# Editing a minibinder against a flavin reductase-like protein

A phenylalanine on a helix, near a loop bearing histidine and aspartate, marks this site on the target, a flavin reductase-like domain-containing protein from Alphaproteobacteria. Every structure and outcome here is computed, and no binding is measured.

Target sequence: MSIDPREFRDALGNFATGITVVTTLCHDGNPIGVTINSFASVSLEPPLVLFSLKTDSPLSDFFLTQDHFNICILSETQEKVSNLFAGREENKFDQVEWGFGENGCPSLKGTLAVLECKRAEAHIGGDHTIFVGEVTRIEMEENGGPLLYYKGGYKTF

Starting binder, 72 residues: QKRVRINPKDIRKIKISIVRIDGRLYLYIIILLQDKNGNKYYVIIRIDLDDDGDDDDIDYEISVYDYDDFYQ

Structure prediction before any mutation:
Amino acid sequence: MSIDPREFRDALGNFATGITVVTTLCHDGNPIGVTINSFASVSLEPPLVLFSLKTDSPLSDFFLTQDHFNICILSETQEKVSNLFAGREENKFDQVEWGFGENGCPSLKGTLAVLECKRAEAHIGGDHTIFVGEVTRIEMEENGGPLLYYKGGYKTF
Amino acid sequence: QKRVRINPKDIRKIKISIVRIDGRLYLYIIILLQDKNGNKYYVIIRIDLDDDGDDDDIDYEISVYDYDDFYQ
């Protein structure tokens, strides 16, 4: 008696989330990023957060082996950014405004917040790898509302 | 045990990282290669470091990825 995957996704869709883009660098210095809504806080002391990726994704090996990554919390104006980093388009970083954070990883402009992270331990959760990051720096925007995801669609306030 | 042929002339960059997954320690060797046709790819070797220190057999896995798998 297994849970139907569609029913599982539908149930999870009732839990509204924000949207993030998690970024790091390829080993040749090129930026990479991926849209994630599995972001969660973990701890205040030390300040820890998490996200997960499919273990068989090539991105998982890079996020496992880079010392740093950034979590960019998207604003209400960034639905196109969310779709861009969820897809397979080439040259994603040519289509957005971005710069390097203090930790050397990409920070997207126009976000509500950027959490600069040091890679901590990882964990296996079924077919996903859970990445824990220790937050070392925070940038926040003073104004703006979040991009939300609810029942398979984007929402704003 | 997986084997991959590497032409040393194709190697562009090697990075080594130590990674902890579920409390278990791994050594990652990441090799960026470019063949004579200009195609870039990665060979990633993961070595399990938590075996006993006297074992001559090394548990490892090899993954091969096209460069574009990471840029998309």

Each round edits the template, the best design so far. Residues belong to the binder unless identified as the target's.

## Lys15→Tyr/Gln72→Arg

Is the binder improved by Lys15→Tyr/Gln72→Arg? It appears not; predicted binding is about the same, and the template stays. On the first strand, Tyr15 rests against target His27 as lysine does. At the binder's tail, Arg72 turns a glancing contact into packing with target Arg88, but pairs two positive charges, which may cancel any gain.

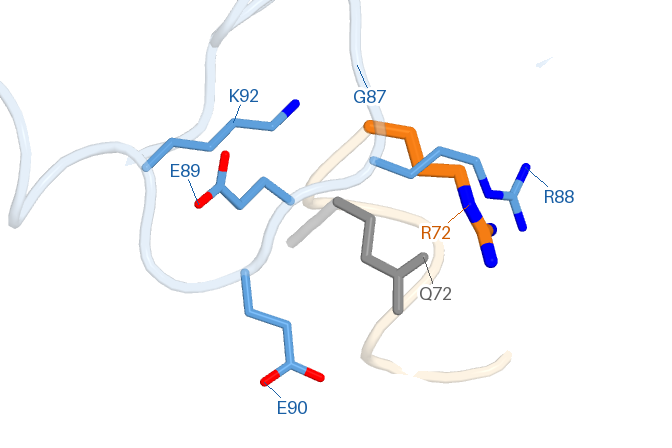
Gln72→Arg near target Arg88, Glu90 and Lys92, with the old side chain gray, the new one orange and target residues blue. Only one of the repeated predictions is pictured each time, with dashes for its possible hydrogen bonds; the text counts only contacts that most of the models share.

## Tyr71→Phe

Does the Tyr71→Phe variant still hold onto the target as well? Yes, about as well in the prediction, so the template is unchanged. Without its hydroxyl, this tail residue trades target Asn30 for target Cys26 and Ile32, apparently an even exchange.

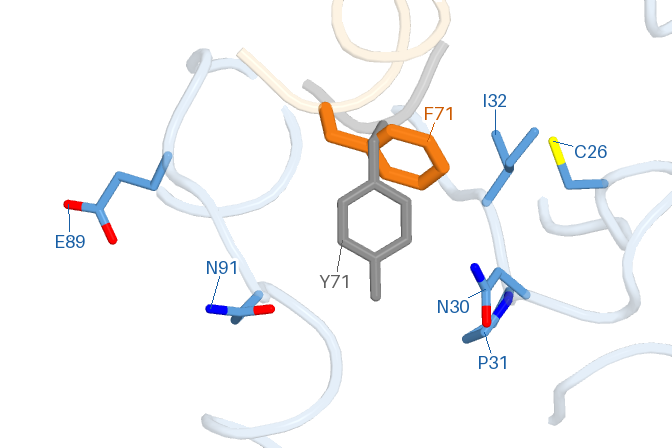
Tyr71→Phe beside target Cys26, Asn30 and Ile32.

## Arg20→Val/Asp22→Glu

Which way does affinity move with Arg20→Val/Asp22→Glu? Downward, as modelled, and both edits are dropped. Val20 loses arginine's contact with target Glu121. In the following loop, the longer Glu22 keeps hydrogen bonds to the backbone of target Ala122 and Ile124 but loses the one to target His123. Either loss could be responsible.

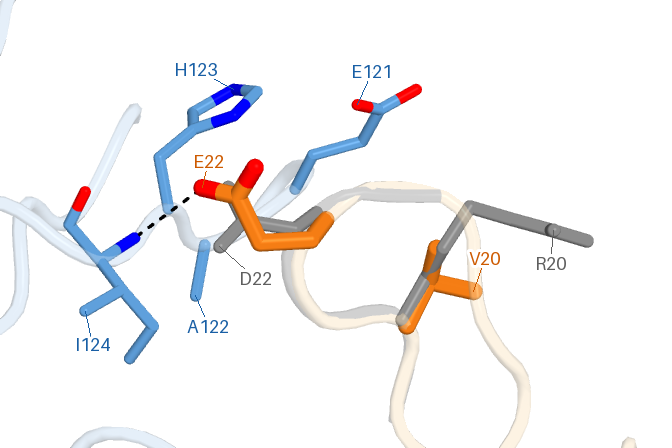
Arg20→Val/Asp22→Glu along target Glu121 to Ile124.

## Tyr42→Trp

How does Tyr42→Trp affect recognition of the target? Predicted recognition improves, and this becomes the template. On the third strand, tyrosine touches target His27 and Phe62; tryptophan keeps both and also reaches target Cys26 and Asp28. Its broader ring probably covers more of the surface between loop and helix.

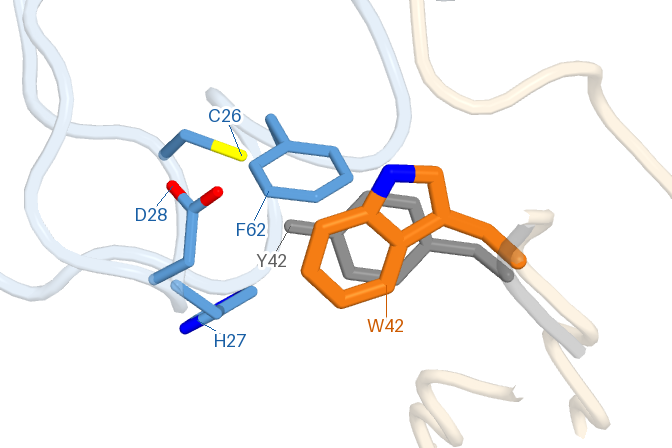
Tyr42→Trp with target Cys26, His27, Asp28 and Phe62.

## Arg20→His/Ile21→Leu

How does Arg20→His/Ile21→Leu fare against the template? It is predicted to fare worse and is set aside. Position 20 only grazes target Ala122 either way, and Leu21 meets the same target residues as isoleucine: Leu64, Ala122, His123 and Ile124. These contacts do not explain the decline.

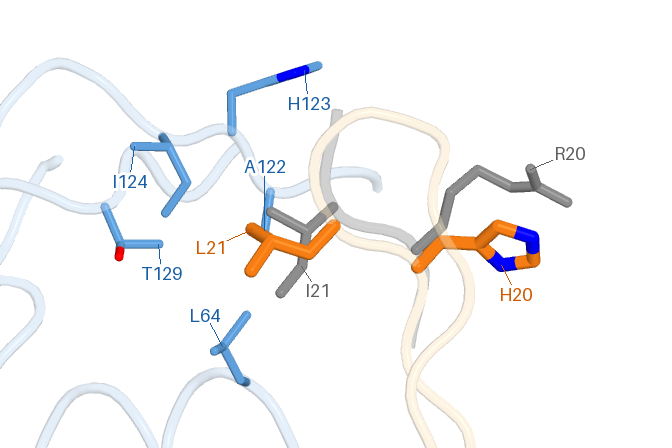
Arg20→His/Ile21→Leu near target Leu64 and Ala122 to Ile124.

## Ser17→Thr

Any binding benefit from Ser17→Thr? No predicted benefit and no harm, so serine stays. Both first-strand residues lie against target Thr65. Threonine gives up serine's hydrogen bond to that residue's backbone, suggesting the bond is dispensable.

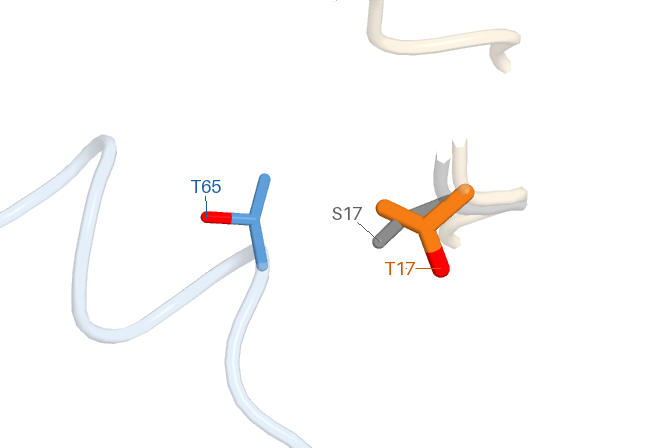
Ser17→Thr beside target Thr65.

## Asp22→Ser/Asp68→Ser

Is the binder improved by Asp22→Ser/Asp68→Ser? It appears not; computed binding hardly changes, and neither edit is kept. Ser22 lets go of target His123 but still hydrogen-bonds to the backbone of target Ala122 and Ile124, so a small polar residue seems sufficient. Position 68 has no lasting contact before or after.

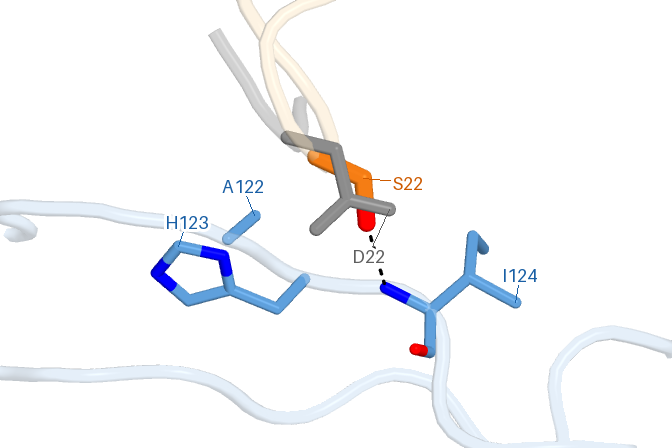
Asp22→Ser with target Ala122, His123 and Ile124.

## Tyr71→Phe/Gln72→Met

Does the Tyr71→Phe/Gln72→Met variant hold on as well as before? No, it is expected to hold less well, and the template stands. Phe71 loses tyrosine's hydrogen bond to target Asp28 and its contact with target Ile32. Position 72 moves from target Glu90 to target Arg88 and Lys92. The cost cannot be assigned to either edit alone.

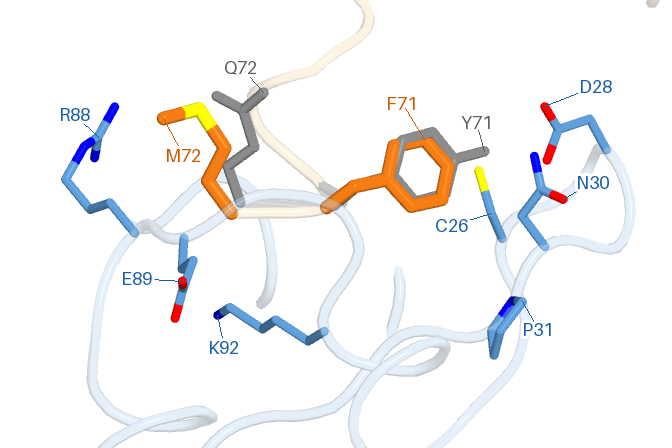
Tyr71→Phe/Gln72→Met among target Cys26, Asp28, Asn30, Arg88 and Lys92.

## Ile44→Arg/Tyr71→Phe

Where does affinity go with Ile44→Arg/Tyr71→Phe? Predicted affinity stays put, as does the template. On the third strand, Arg44 keeps isoleucine's contact with target Asp61 and adds a salt bridge. Phe71 leaves the patch around target Asp28 and merely brushes target Arg88. Gain and loss may offset each other.

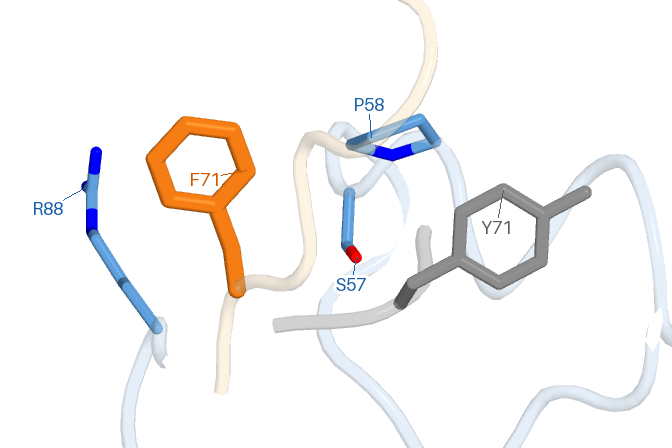
Tyr71→Phe near target Ser57, Pro58 and Arg88, with the old binder laid onto the new pose.

## Asp22→Ser/Phe70→Val

What does Asp22→Ser/Phe70→Val do to recognition? Modelled recognition improves, and both edits enter the template. Ser22 again releases target His123 while keeping its bonds to the backbone. In the tail, Val70 retains target Pro58 and Phe62 but loses target Leu59, and Ile30 now reaches target Phe62. Since the earlier pair containing Ser22 is neutral, the compact valine is the likelier contributor.

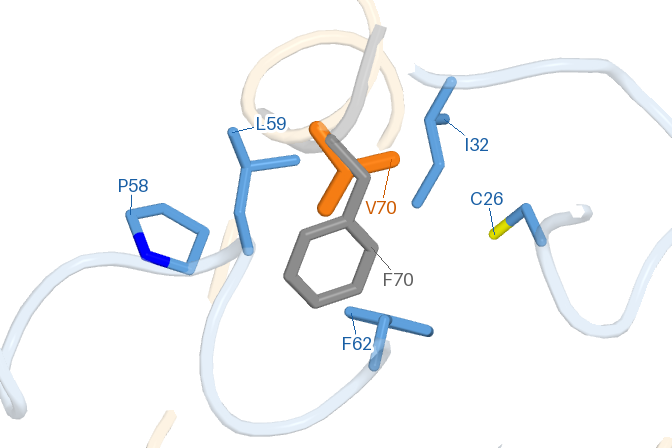
Phe70→Val with target Pro58, Leu59 and Phe62.

## Lys13→His/Val19→Gln

How does Lys13→His/Val19→Gln compare? It fares worse in the prediction and is discarded. On the first strand, His13 gains packing and a hydrogen bond with target His27. Gln19 leaves target Leu64 to touch target Thr65 and hydrogen-bond to target Arg119. Losing valine's hydrophobic contact may outweigh the new polar ones.

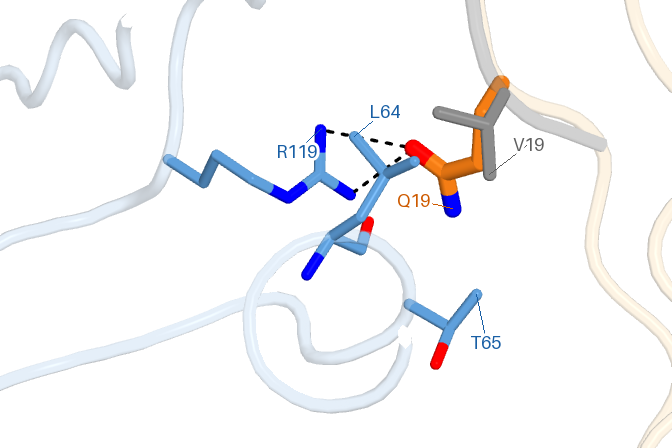
Val19→Gln near target Leu64, Thr65 and Arg119.

## Ile21→Val/Tyr67→Asn

Any gain from Ile21→Val/Tyr67→Asn? Neither gain nor harm is predicted, and the template remains. Val21, branched like isoleucine, keeps the same partners, including target Leu64 and Ile124. In the tail, Asn67 loses tyrosine's hydrogen bonds to target Asp28 and Asn30, though a new salt bridge from Lys40 to target Asp28 may compensate.

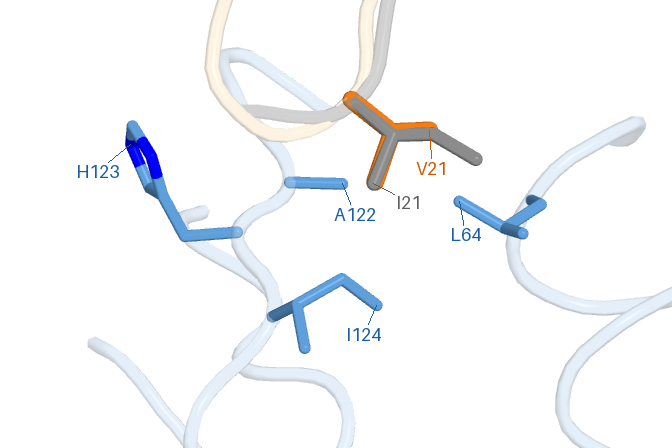
Ile21→Val with target Leu64 and Ala122 to Ile124.

## Asp69→Tyr

Is the binder improved by Asp69→Tyr? Apparently not; modelled binding is much the same, so aspartate stays. Either tail residue leans on target Pro58, and the larger ring finds no additional partner.

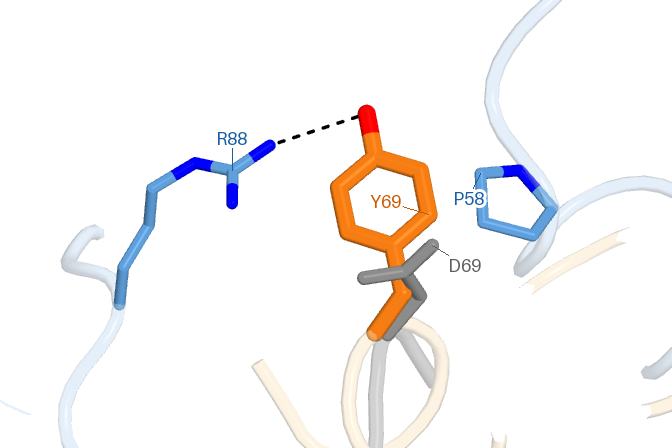
Asp69→Tyr near target Pro58 and Arg88.

## Trp42→Tyr/Tyr71→Leu

Does the Trp42→Tyr/Tyr71→Leu variant keep its hold? No, its predicted hold is weaker, and it is not adopted. Tyr42 keeps target Phe62 and bonds to the backbone of target His27, but loses target Cys26 and Asp28. Leu71 only skims tyrosine's patch and cannot hydrogen-bond to target Asp28 through its side chain. Undoing the tryptophan probably accounts for some of the decline.

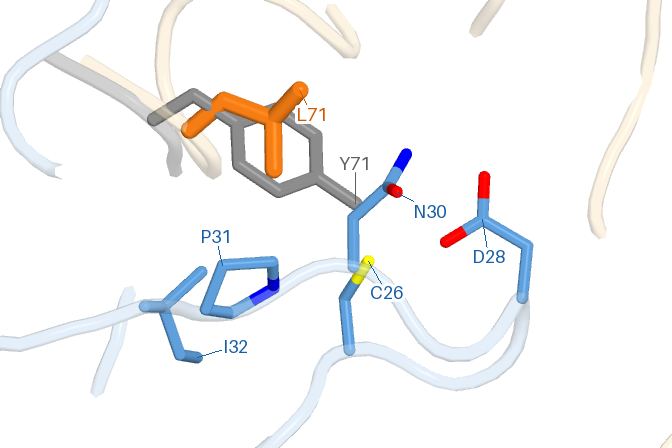
Tyr71→Leu beside target Cys26, Asp28, Asn30 and Ile32.

## Ser22→Leu

Which direction does affinity take with Ser22→Leu? Sharply downward in the prediction, so serine remains. Leucine keeps the backbone pairing with target Ala122 and lies against target His123 and Ile124, but loses the hydrogen bond to the latter's backbone. Greasy bulk seems a poor substitute for a polar partner at this strand edge.

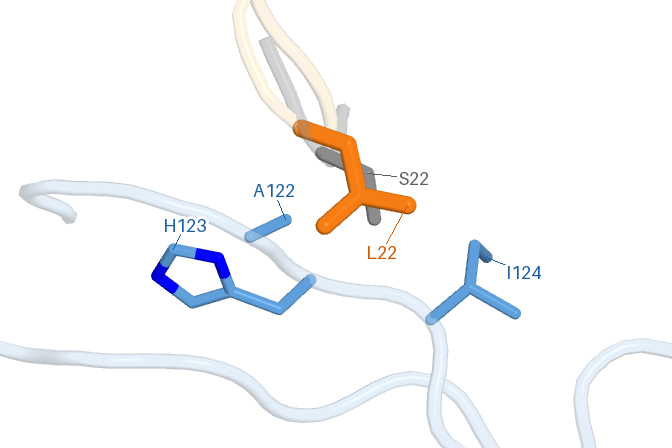
Ser22→Leu along target Ala122, His123 and Ile124.

## Ser22→Asp/Tyr71→Asn

What is the effect of Ser22→Asp/Tyr71→Asn on recognition? Computed recognition improves, and both edits are carried forward. Asp22 keeps serine's bonds and restores packing and a hydrogen bond with target His123. Asn71 gives up target Asn30 and Ile32, yet still touches target Cys26 and hydrogen-bonds to target Asp28. Either short polar residue, or both, could supply the gain.

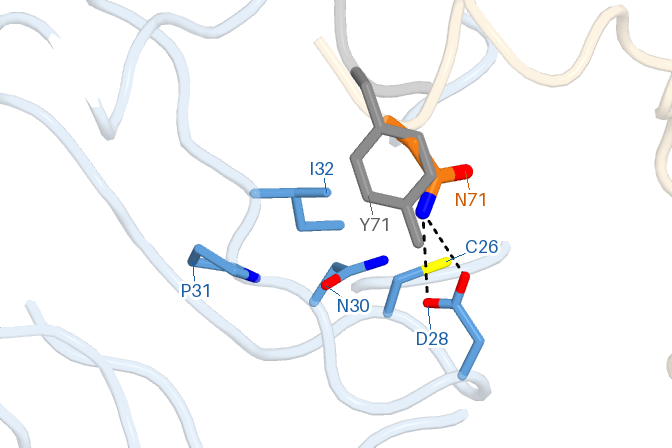
Tyr71→Asn with target Cys26, Asp28, Asn30 and Ile32.

## Val70→Phe

How does Val70→Phe fare beside the template? Far worse, as predicted, and valine stays. Phenylalanine adds target Cys26 and Leu59 to valine's partners, target Pro58 and Phe62. However, Trp42 and Asn71 both lose target Cys26, and Tyr65 stops packing against target Asp61. The ring probably crowds its neighbours out of place.

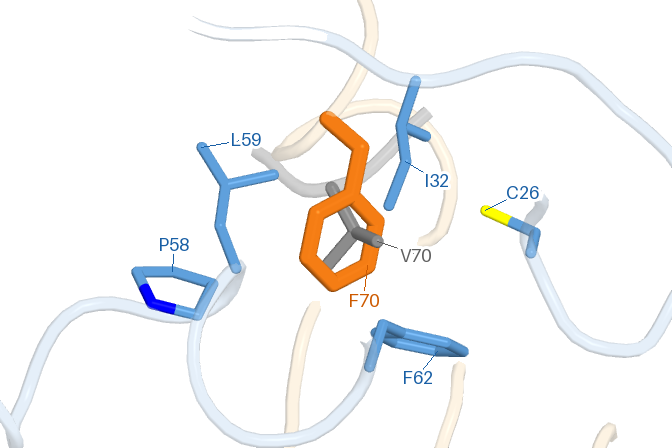
Val70→Phe among target Cys26, Pro58, Leu59 and Phe62.

## Asp22→Lys/Asn71→Leu

Any binding benefit from Asp22→Lys/Asn71→Leu? None; the pair is a large predicted liability and is dropped. Lys22 retains only the backbone pairing with target Ala122, losing target His123 and Ile124. Leu71 loses target Cys26 and the bond to target Asp28. Both edits remove hydrogen bonds, and their shares cannot be separated.

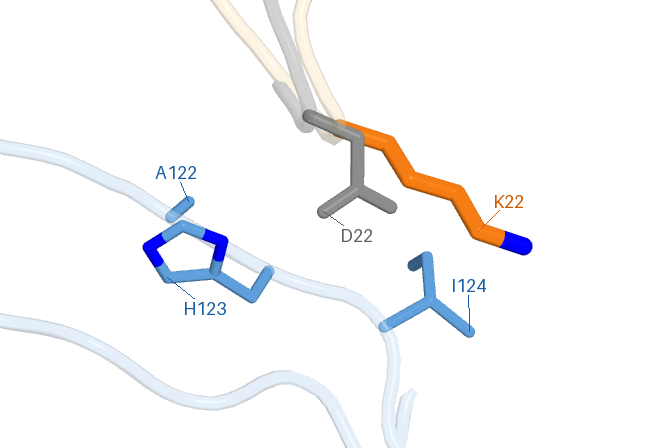
Asp22→Lys beside target Ala122, His123 and Ile124.

## Tyr42→Trp/Phe70→Val/Tyr71→Asn

The best design carries these three edits and is predicted to bind far better than the start, with a confidently modelled interface.

Final sequence: QKRVRINPKDIRKIKISIVRIDGRLYLYIIILLQDKNGNKYWVIIRIDLDDDGDDDDIDYEISVYDYDDVNQ

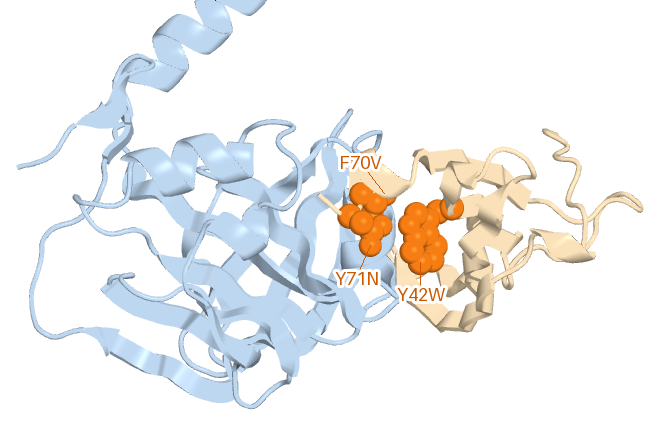
The final complex, with the target pale blue, the binder pale orange and the side chains from Tyr42→Trp/Phe70→Val/Tyr71→Asn as orange spheres.

What does this target want from a binder? Around target Cys26 and Phe62, the predictions favor a broad tryptophan at binder position 42 and a compact valine at 70. At 22 they favor a short polar residue, aspartate or serine, that hydrogen-bonds to the backbone of target Ile124. Asparagine at 71 suits target Asp28, although its contribution is never isolated. Branched hydrophobic residues at 19 and 21 cover target Leu64, while Tyr65 hydrogen-bonds to target Asp61.

The clearest things to avoid are leucine at 22 and phenylalanine at 70, which both touch more of the target yet sharply weaken predicted binding. Glutamate or lysine at 22, glutamine at 19, and leucine at 21 or 71 also look unfavorable, though that evidence comes only from paired edits.